# Designing a nanobody against a Paenibacillus VOC domain-containing protein

The target is a VOC domain-containing protein from Paenibacillus: MTGAKHGEIARRSGELKEPRLVIRVDDVEGMIERIMQSGGKIIKQRTEIAEIGMVYASFEDTEGNIVNIVGDM

The starting nanobody, numbered sequentially along its chain, is: QVQLQESGGGLVEAGGSLRLSCLGSGLISSLLAMGWFRQAPGKEREFVASIRFFNGKTNYADSVKGRFTISRDNAKNTVYLQMSSLKPEDTAVYYCAGFRIPADIVWGQGTQVTVSS

Structure prediction before any mutation:
């Protein structure tokens, strides 16, 4: 299915494998520490996006969901 | 998918003004920010300006501070670049950019700006 059938995104491939959860937080590094202490798994470590003055990280929660956290630099 | 379409480019005399527009369509909610880059012949594509979606904060390259203003019309999913006090050095193809996660940039097709002396 092309493009517009996003309800079936769980194809597990490419850019549309699953919905993107994005949570804005004030302290990305502090949130990373809390996630690890609670049993979450960091998938993408703190990464800066200098052009827009932001940082992000990605983790897998204990239920297997992929979550992106973002904050100001 | 996100698609970006630029407009507003053209020929303008030095000291003049021009406004570029970038219309976003598709999965716009996946973007953290939109912005502009430019590429002059024989040079690398360089950052110009950006605006964050969640708080409206802007960033500018030093070479355009005070002359260019980026803004957003949330209702139209459109980002504008108001360019003033244009110089021949601003001549370039201007590309709209969308910033998404994981760190990825979606590009428009570009619009030519030519500043004559």
């Amino acid at each position: 299915m092309t493009g517009a059938k996003h309800g079936e995104i769980a194809r597990r491939s490419g850019e549309l494998k699953e919905p993107r959860l994005v949570i804005r937080v004030d302290d990305v590094e502090g949130m990373i520490e809390r996630i690890m202490q609670s049993g979450g798994k960091i998938i993408k470590q703190r990464t800066e996006i200098a052009e827009i003055g932001m940082v992000y990280a990605s983790f897998e929660d204990t239920e297997g969901n992929i979550v992106n956290i973002v904050g100001d630099m | 998918q996100v698609q970006l379409q630029e407009s507003g480019g053209g020929l303008v005399e030095a000291g003049g003004s021009l406004r570029l527009s970038c219309l976003g369509s598709g999965l716009i909610s996946s973007l953290l920010a939109m912005g502009w880059f430019r590429q002059a012949p024989g040079k690398e594509r360089e950052f110009v300006a950006s605006i964050r979606f969640f708080n409206g904060k802007t960033n500018y390259a030093d070479s355009v501070k005070g002359r260019f203003t980026i803004s957003r019309d949330n209702a139209k999913n459109t980002v504008y670049l108001q360019m003033s006090s244009l110089k021949p050095e601003d001549t370039a193809v201007y590309y709209c950019a969308g910033f998404r996660i994981p760190a990825d940039i979606v590009w428009g097709q570009g619009t030519q700006v030519t500043v004559s002396s």

All structures and binding effects described here are computed predictions that only experiments could confirm.

## CDR2 and the target's D72 region

Round 1 introduces R52→F and A103→E into the binder, and the modelled interface deteriorates. In CDR2, R52 forms a salt bridge with target D72 and a hydrogen bond to the backbone of target I52. Phenylalanine can do neither, although it rests against target M54, V70 and D72. The salt bridge between E103 in CDR3 and target K44 apparently does not compensate, so the starting design stays.

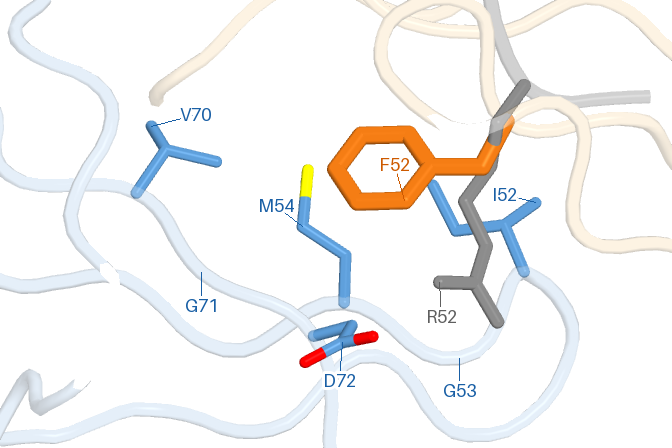
R52→F near target I52, M54, V70 and D72, with the old side chain in gray, the new one in orange and target residues in blue. Throughout, dashed lines are the polar contacts of just the one model drawn; a bond that most other predictions lack is treated as absent in the text.

Round 2 tries L32→Y and I101→V, giving a predicted loss. In CDR1, the larger Y32 keeps target I52 and M54 but loses V70. In CDR3, the shorter V101 picks up target V22 while giving up Y56 and a backbone hydrogen bond to R20. The binder also shifts, which suggests a poorer fit to this largely hydrophobic surface.

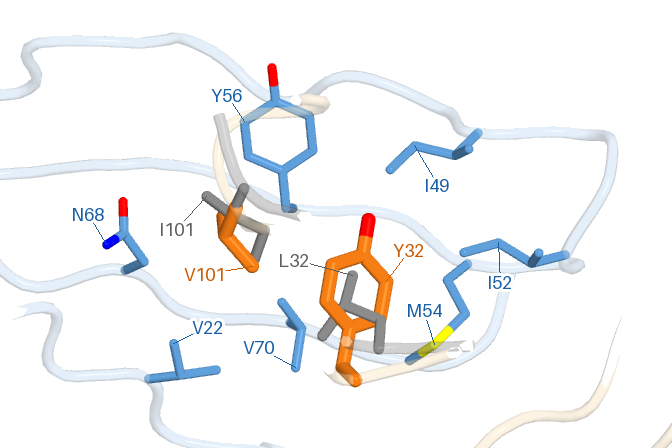
I101→V and L32→Y with target V22, I52, M54, Y56, N68 and V70.

Round 3 combines F54→Y with A103→E and scores above the starting design. Y54 still lies against target R24 and M54, and its hydroxyl adds a hydrogen bond to D72. E103 retains alanine's backbone hydrogen bond to target Y56 while reaching T47 and forming a salt bridge with K44. Both plausibly help by adding polar partners, though their contributions cannot be separated. The pair is carried forward.

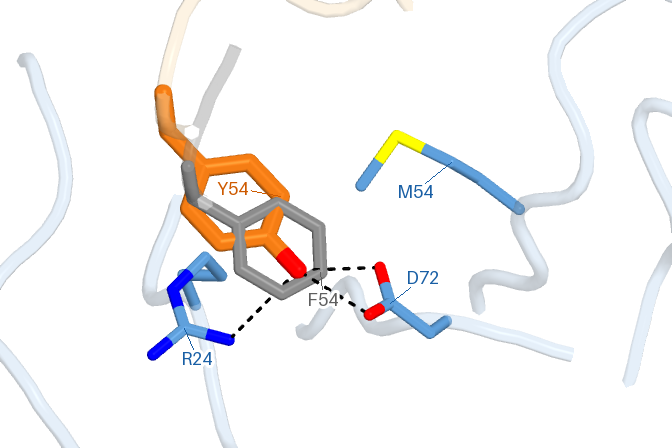
F54→Y beside target R24, M54 and D72.

Round 4 adds N55→D and D104→P, and the predicted effect is positive. N55 only grazes target D72, and neither D55 nor either residue at 104 makes a lasting target contact, so direct contacts do not explain the gain. Proline may restrict CDR3 to a useful shape. Elsewhere, binder R52 regains contact with target I52 and I101 settles against V70, while E103 leaves T47 and Y56. This becomes the best design so far.

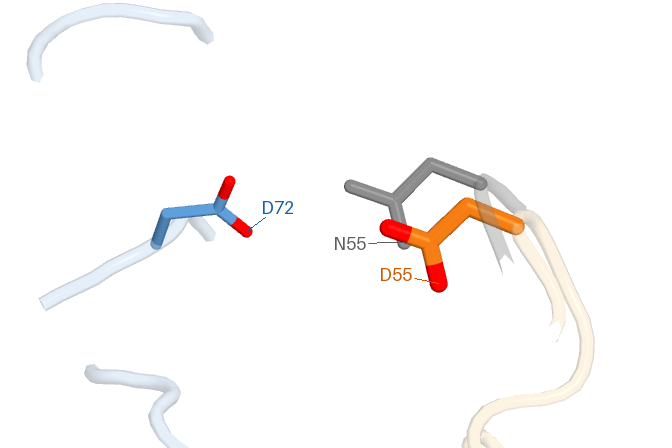
N55→D near target D72.

## CDR3 and the target's strands

Round 5 makes F99→N and I101→M in CDR3, and the modelled interface deteriorates sharply. F99 covers target I49, E51 and I52, but the smaller, polar asparagine loses E51. M101 reaches target I49 yet abandons V22, N68 and the backbone hydrogen bond to R20. Binder L32 also loses target I52 and V70, suggesting that the hydrophobic center loosens as a whole.

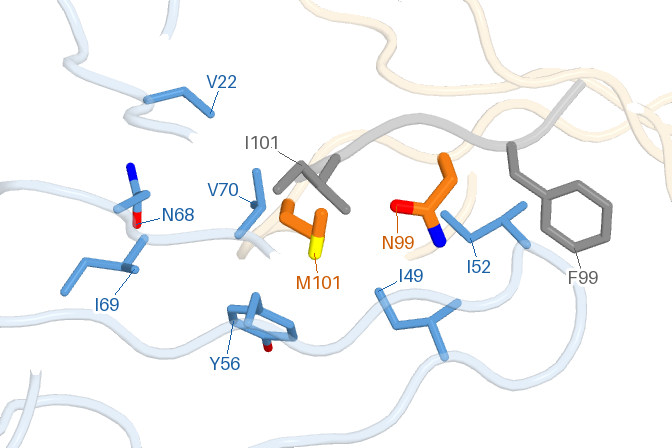
I101→M and F99→N among target V22, I49, I52, Y56, N68 and V70.

Round 6 tests N59→D and R100→F, which the calculation disfavors. N59 in CDR2 hydrogen-bonds to the backbone of target E51. Aspartate lacks the amide donor, brings a negative charge near that glutamate and makes only faint contact. R100 merely brushes target R20, and F100 finds no steady partner. Binder L32 and I101 both slip off target V70.

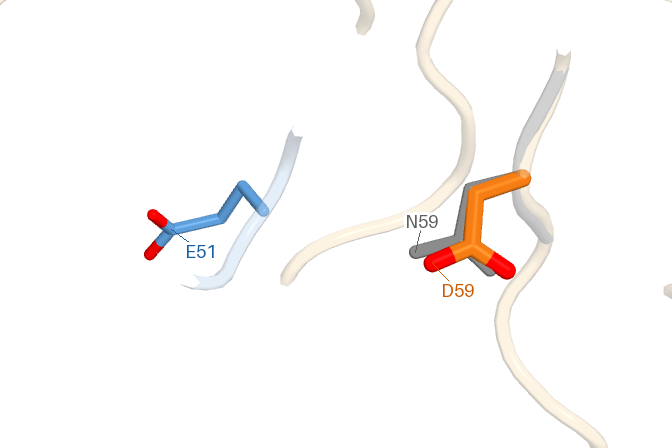
N59→D beside target E51, with the old binder superimposed on the new pose.

Round 7, with Y54→V and P102→A, scores below the best design so far. Valine still touches target R24 but cannot make tyrosine's hydrogen bonds to R24 and D72, and binder R52 now sits near the like charge of R24. A102 trades proline's contacts with target R20 and N68 for K44 and Y56. Even with a backbone hydrogen bond to Y56, the new arrangement appears less suitable.

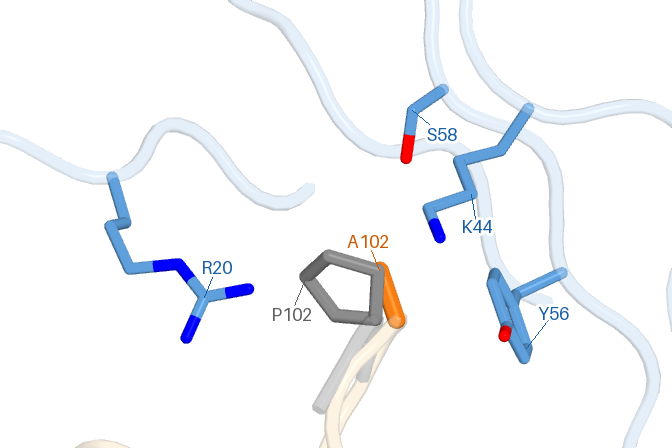
P102→A with target R20, K44, Y56 and S58, the old binder overlaid on the new pose.

Round 8 installs I101→W and P102→M, for a large predicted loss. Tryptophan touches all of isoleucine's packing partners and extends to target I69, but the backbone hydrogen bond to R20 disappears. M102 moves from target R20 and N68 to K44, Y56 and S58, while binder L32 loses V70. The added bulk may displace the loop, so broader contact need not mean a better fit.

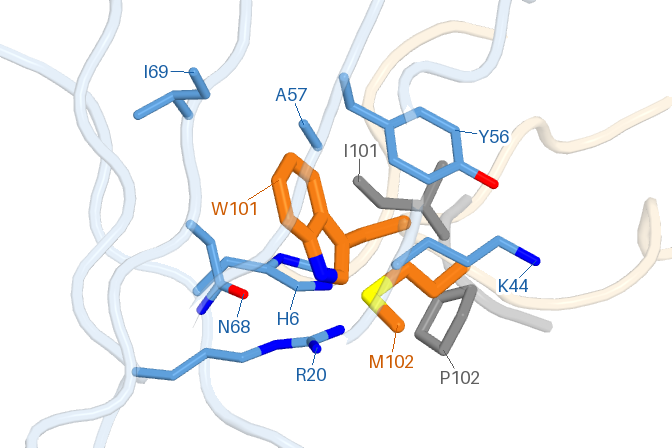
I101→W and P102→M near target R20, K44, Y56, N68 and I69, with the old binder placed on the new pose.

Round 9 pairs Y54→R with P102→I, and the predicted effect is negative. Binder R54 replaces the hydrogen bonds to target R24 and D72 with a positive charge close to R24, a likely source of repulsion. I102 leaves target R20 and N68 to pack and hydrogen-bond at Y56. Binder L32 and I101 again lose target V70.

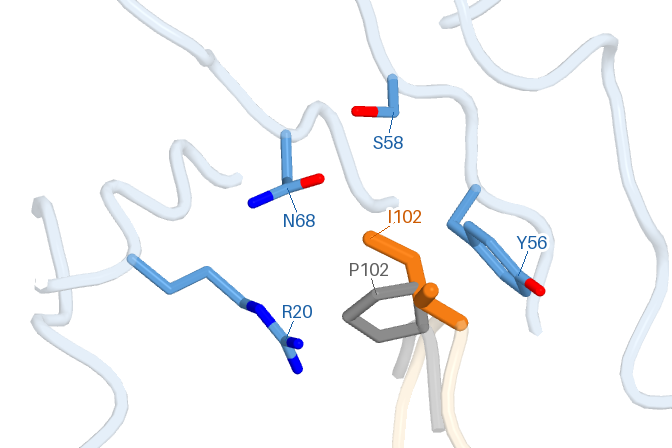
P102→I among target R20, Y56, S58 and N68, with the old binder superimposed on the new pose.

Round 10 brings in L32→N and I101→Y and scores far below the best design so far. N32 hydrogen-bonds to target Y56 but gives up leucine's nonpolar contacts with I52 and V70. Y101 retains only Y56, losing target V22, N68, V70 and the backbone bond to R20. Both residues converge on one tyrosine, apparently leaving the neighboring hydrophobic surface poorly covered.

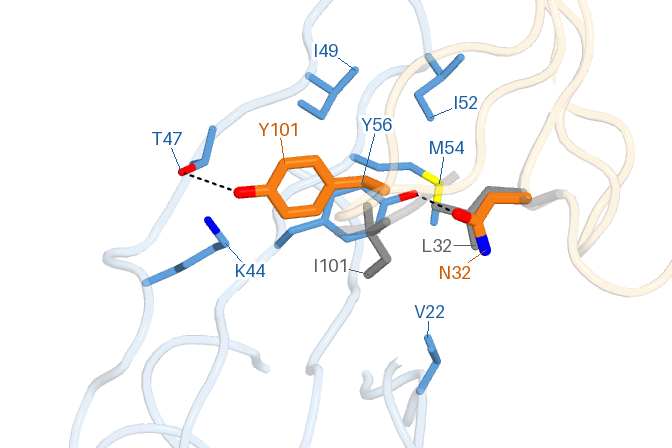
I101→Y and L32→N with target V22, I49, I52, M54 and Y56.

## The target's E51–I52 loop and its neighbors

Round 11 tries L32→F and S50→P, and the modelled interface deteriorates. F32 contacts target V22 instead of I52 and V70. In CDR2, S50 hydrogen-bonds to the backbone of target E51, whereas proline has no donor and simply rests on I52. Binder R52 also loses a hydrogen bond to the backbone of target G53, suggesting a weaker grip along this loop.

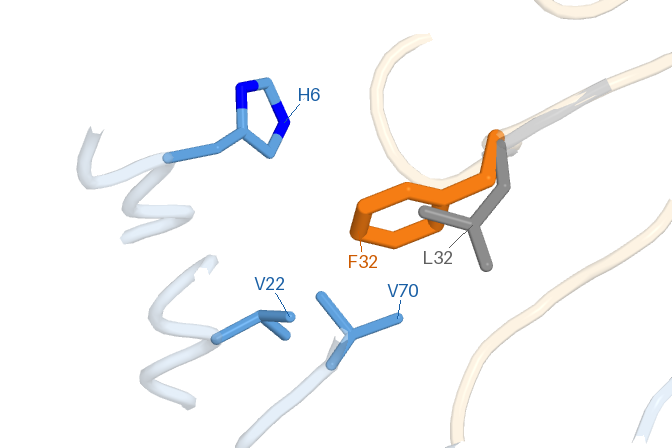
L32→F near target H6, V22 and V70, with the old binder overlaid on the new pose.

In round 12, Y54→I and F99→Y produce a predicted loss. I54 keeps contact with target R24 but cannot hydrogen-bond to it or to D72. Y99 covers the same target residues as phenylalanine, with no new bond from its hydroxyl. Binder L32 also leaves target I52 and V70, so even a conservative aromatic change cannot be assumed harmless here.

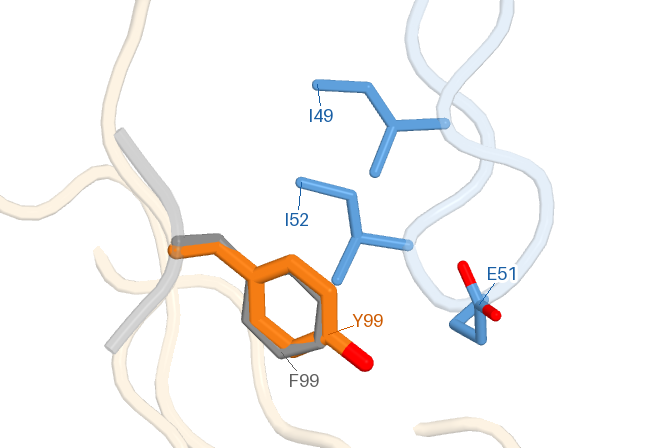
F99→Y against target I49, E51 and I52.

Round 13 makes A33→V and R52→L, which the calculation strongly disfavors. No reliable pose emerges, so the new contacts are unknown. In the best design so far, A33 in CDR1 sits against target I52, where valine might crowd it. Leucine cannot reproduce the side-chain bonding of R52, which engages target D72 and the backbone of I52 and G53.

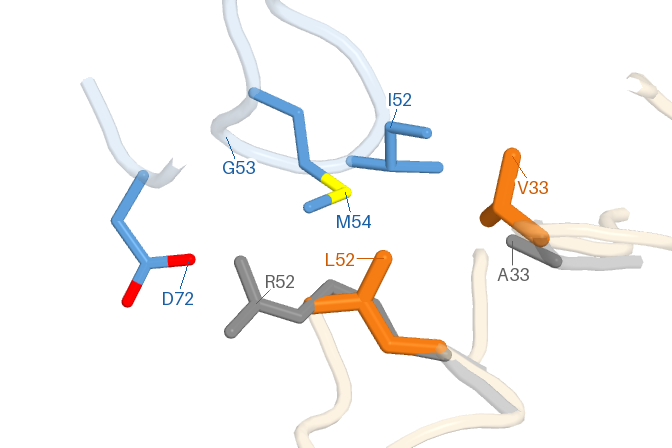
R52→L and A33→V near target I52, G53, M54 and D72, with the variant laid onto the earlier design's pose.

Round 14 combines L32→F with S50→H, and the predicted loss is large. This time F32 contacts target I49, I52 and M54, but it still misses V70. H50 lies against target I52 without serine's bond to the E51 backbone. Framework residue F47 loses target E51 and binder R52 loses its G53 bond, consistent with larger side chains unseating the target loop.

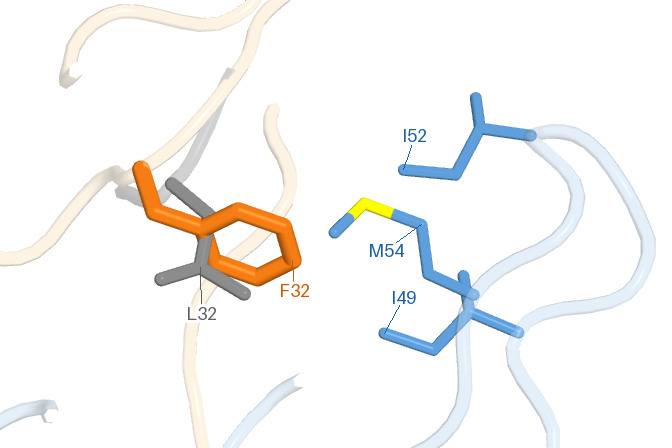
L32→F with target I49, I52 and M54, the old binder superimposed on the new pose.

Round 15 tests S50→Y with the reversion Y54→F, and the predicted effect is strongly negative. Y50 touches target E51 and I52 but lacks the backbone hydrogen bond, while F54 has no hydroxyl for target R24 and D72. The binder shifts, and its framework residues F37 and F47 both leave target E51. There may be too little room for a ring at 50.

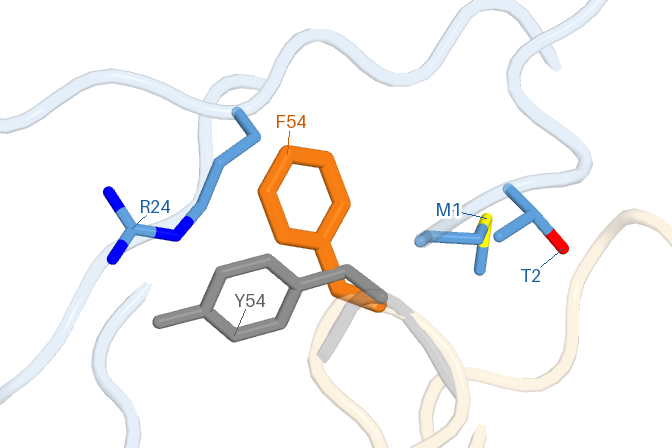
Y54→F near target M1, T2 and R24, with the old binder placed on the new pose.

With S50→L and R52→I, round 16 scores well below the best design so far. L50 exchanges the hydrogen bond at target E51 for nonpolar contact with I52. The isoleucine at binder position 52 scarcely reaches target M54 and loses arginine's salt bridge and hydrogen bonds. Binder N59 releases the E51 backbone too. Hydrophobic side chains seem a poor match for these backbone polar groups.

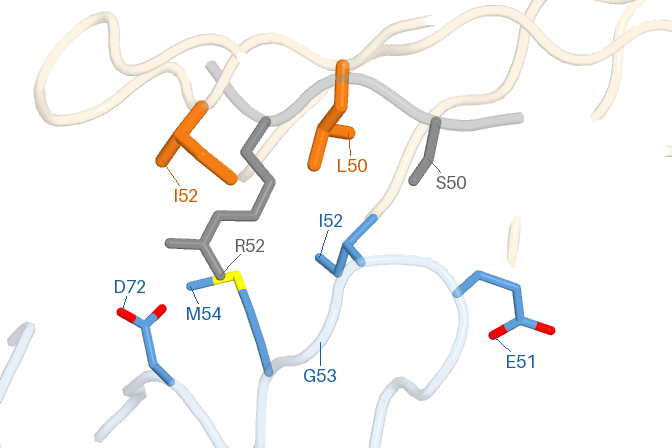
R52→I and S50→L with target E51, I52, G53, M54 and D72.

## Around the target's R24 and R20

Round 17 introduces Y54→D and P102→A, a pair disfavored by the calculation. D54 forms a salt bridge with target R24 but loses tyrosine's link to D72, and binder R52 approaches the like-charged R24. A102 again leaves target R20 and N68 for Y56. A complementary charge is evidently not enough in this combination.

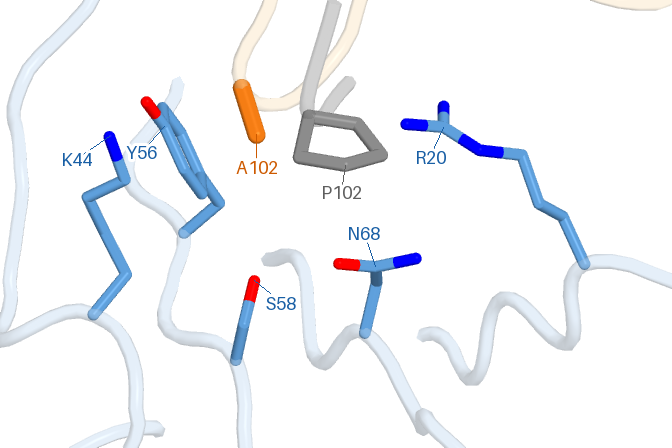
P102→A among target R20, K44, Y56, S58 and N68.

Round 18 applies F99→L and P102→A, and the modelled interface deteriorates markedly. Leucine keeps target I52 but loses I49 and E51, suggesting that hydrophobicity alone cannot replace the broad ring. A102 contacts target Y56 in place of R20 and N68, and binder L32 loses V70.

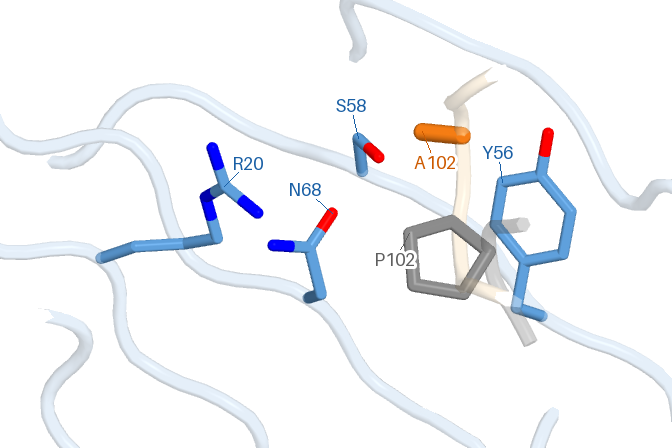
P102→A beside target R20, Y56, S58 and N68.

## What the target wants from a binder

The best design overall comes from round 4 and carries F54→Y, N55→D, A103→E and D104→P. It scores far above the start, with moderate confidence in its predicted interface.

Its sequence is: QVQLQESGGGLVEAGGSLRLSCLGSGLISSLLAMGWFRQAPGKEREFVASIRFYDGKTNYADSVKGRFTISRDNAKNTVYLQMSSLKPEDTAVYYCAGFRIPEPIVWGQGTQVTVSS

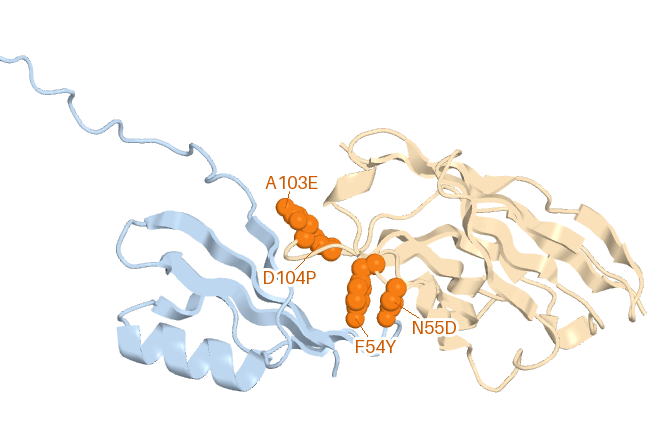
The final complex, with the target in pale blue, the binder in pale orange and side chains that differ from the start as orange spheres.

Because every round changes a pair of residues, preferences at single positions remain inferences. The predictions favor a hydrophobic center of carefully matched size: binder L32 against target I52 and V70, a small A33 beside I52, and the F99 ring across I49, E51 and I52. Binder I101 fits over target V22, Y56, N68 and V70 while its backbone bonds to R20. Smaller, bulkier and more flexible replacements at 101 all appear in disfavored designs.

Around that center, the predictions favor precise polar contacts. A small S50 and a neutral N59 bond to the target's E51 backbone, with framework F37 and F47 resting against that glutamate. Binder R52 links the target loop's backbone to D72, and Y54 bridges target R24 and D72.

In CDR3, the predictions favor P102 against target R20 and N68. E103 suits the nearby basic residues, pairing with target K44 in round 3 and R20 in the final model. D55 and P104 accompany a predicted gain without steady contacts of their own.

The calculations argue against bulk at binder position 50, nonpolar replacements for R52, an acid at 59 and the loss of tyrosine at 54. Above all, they disfavor gaining new contacts at the expense of the existing hydrogen bonds and the coverage of target I52 and V70.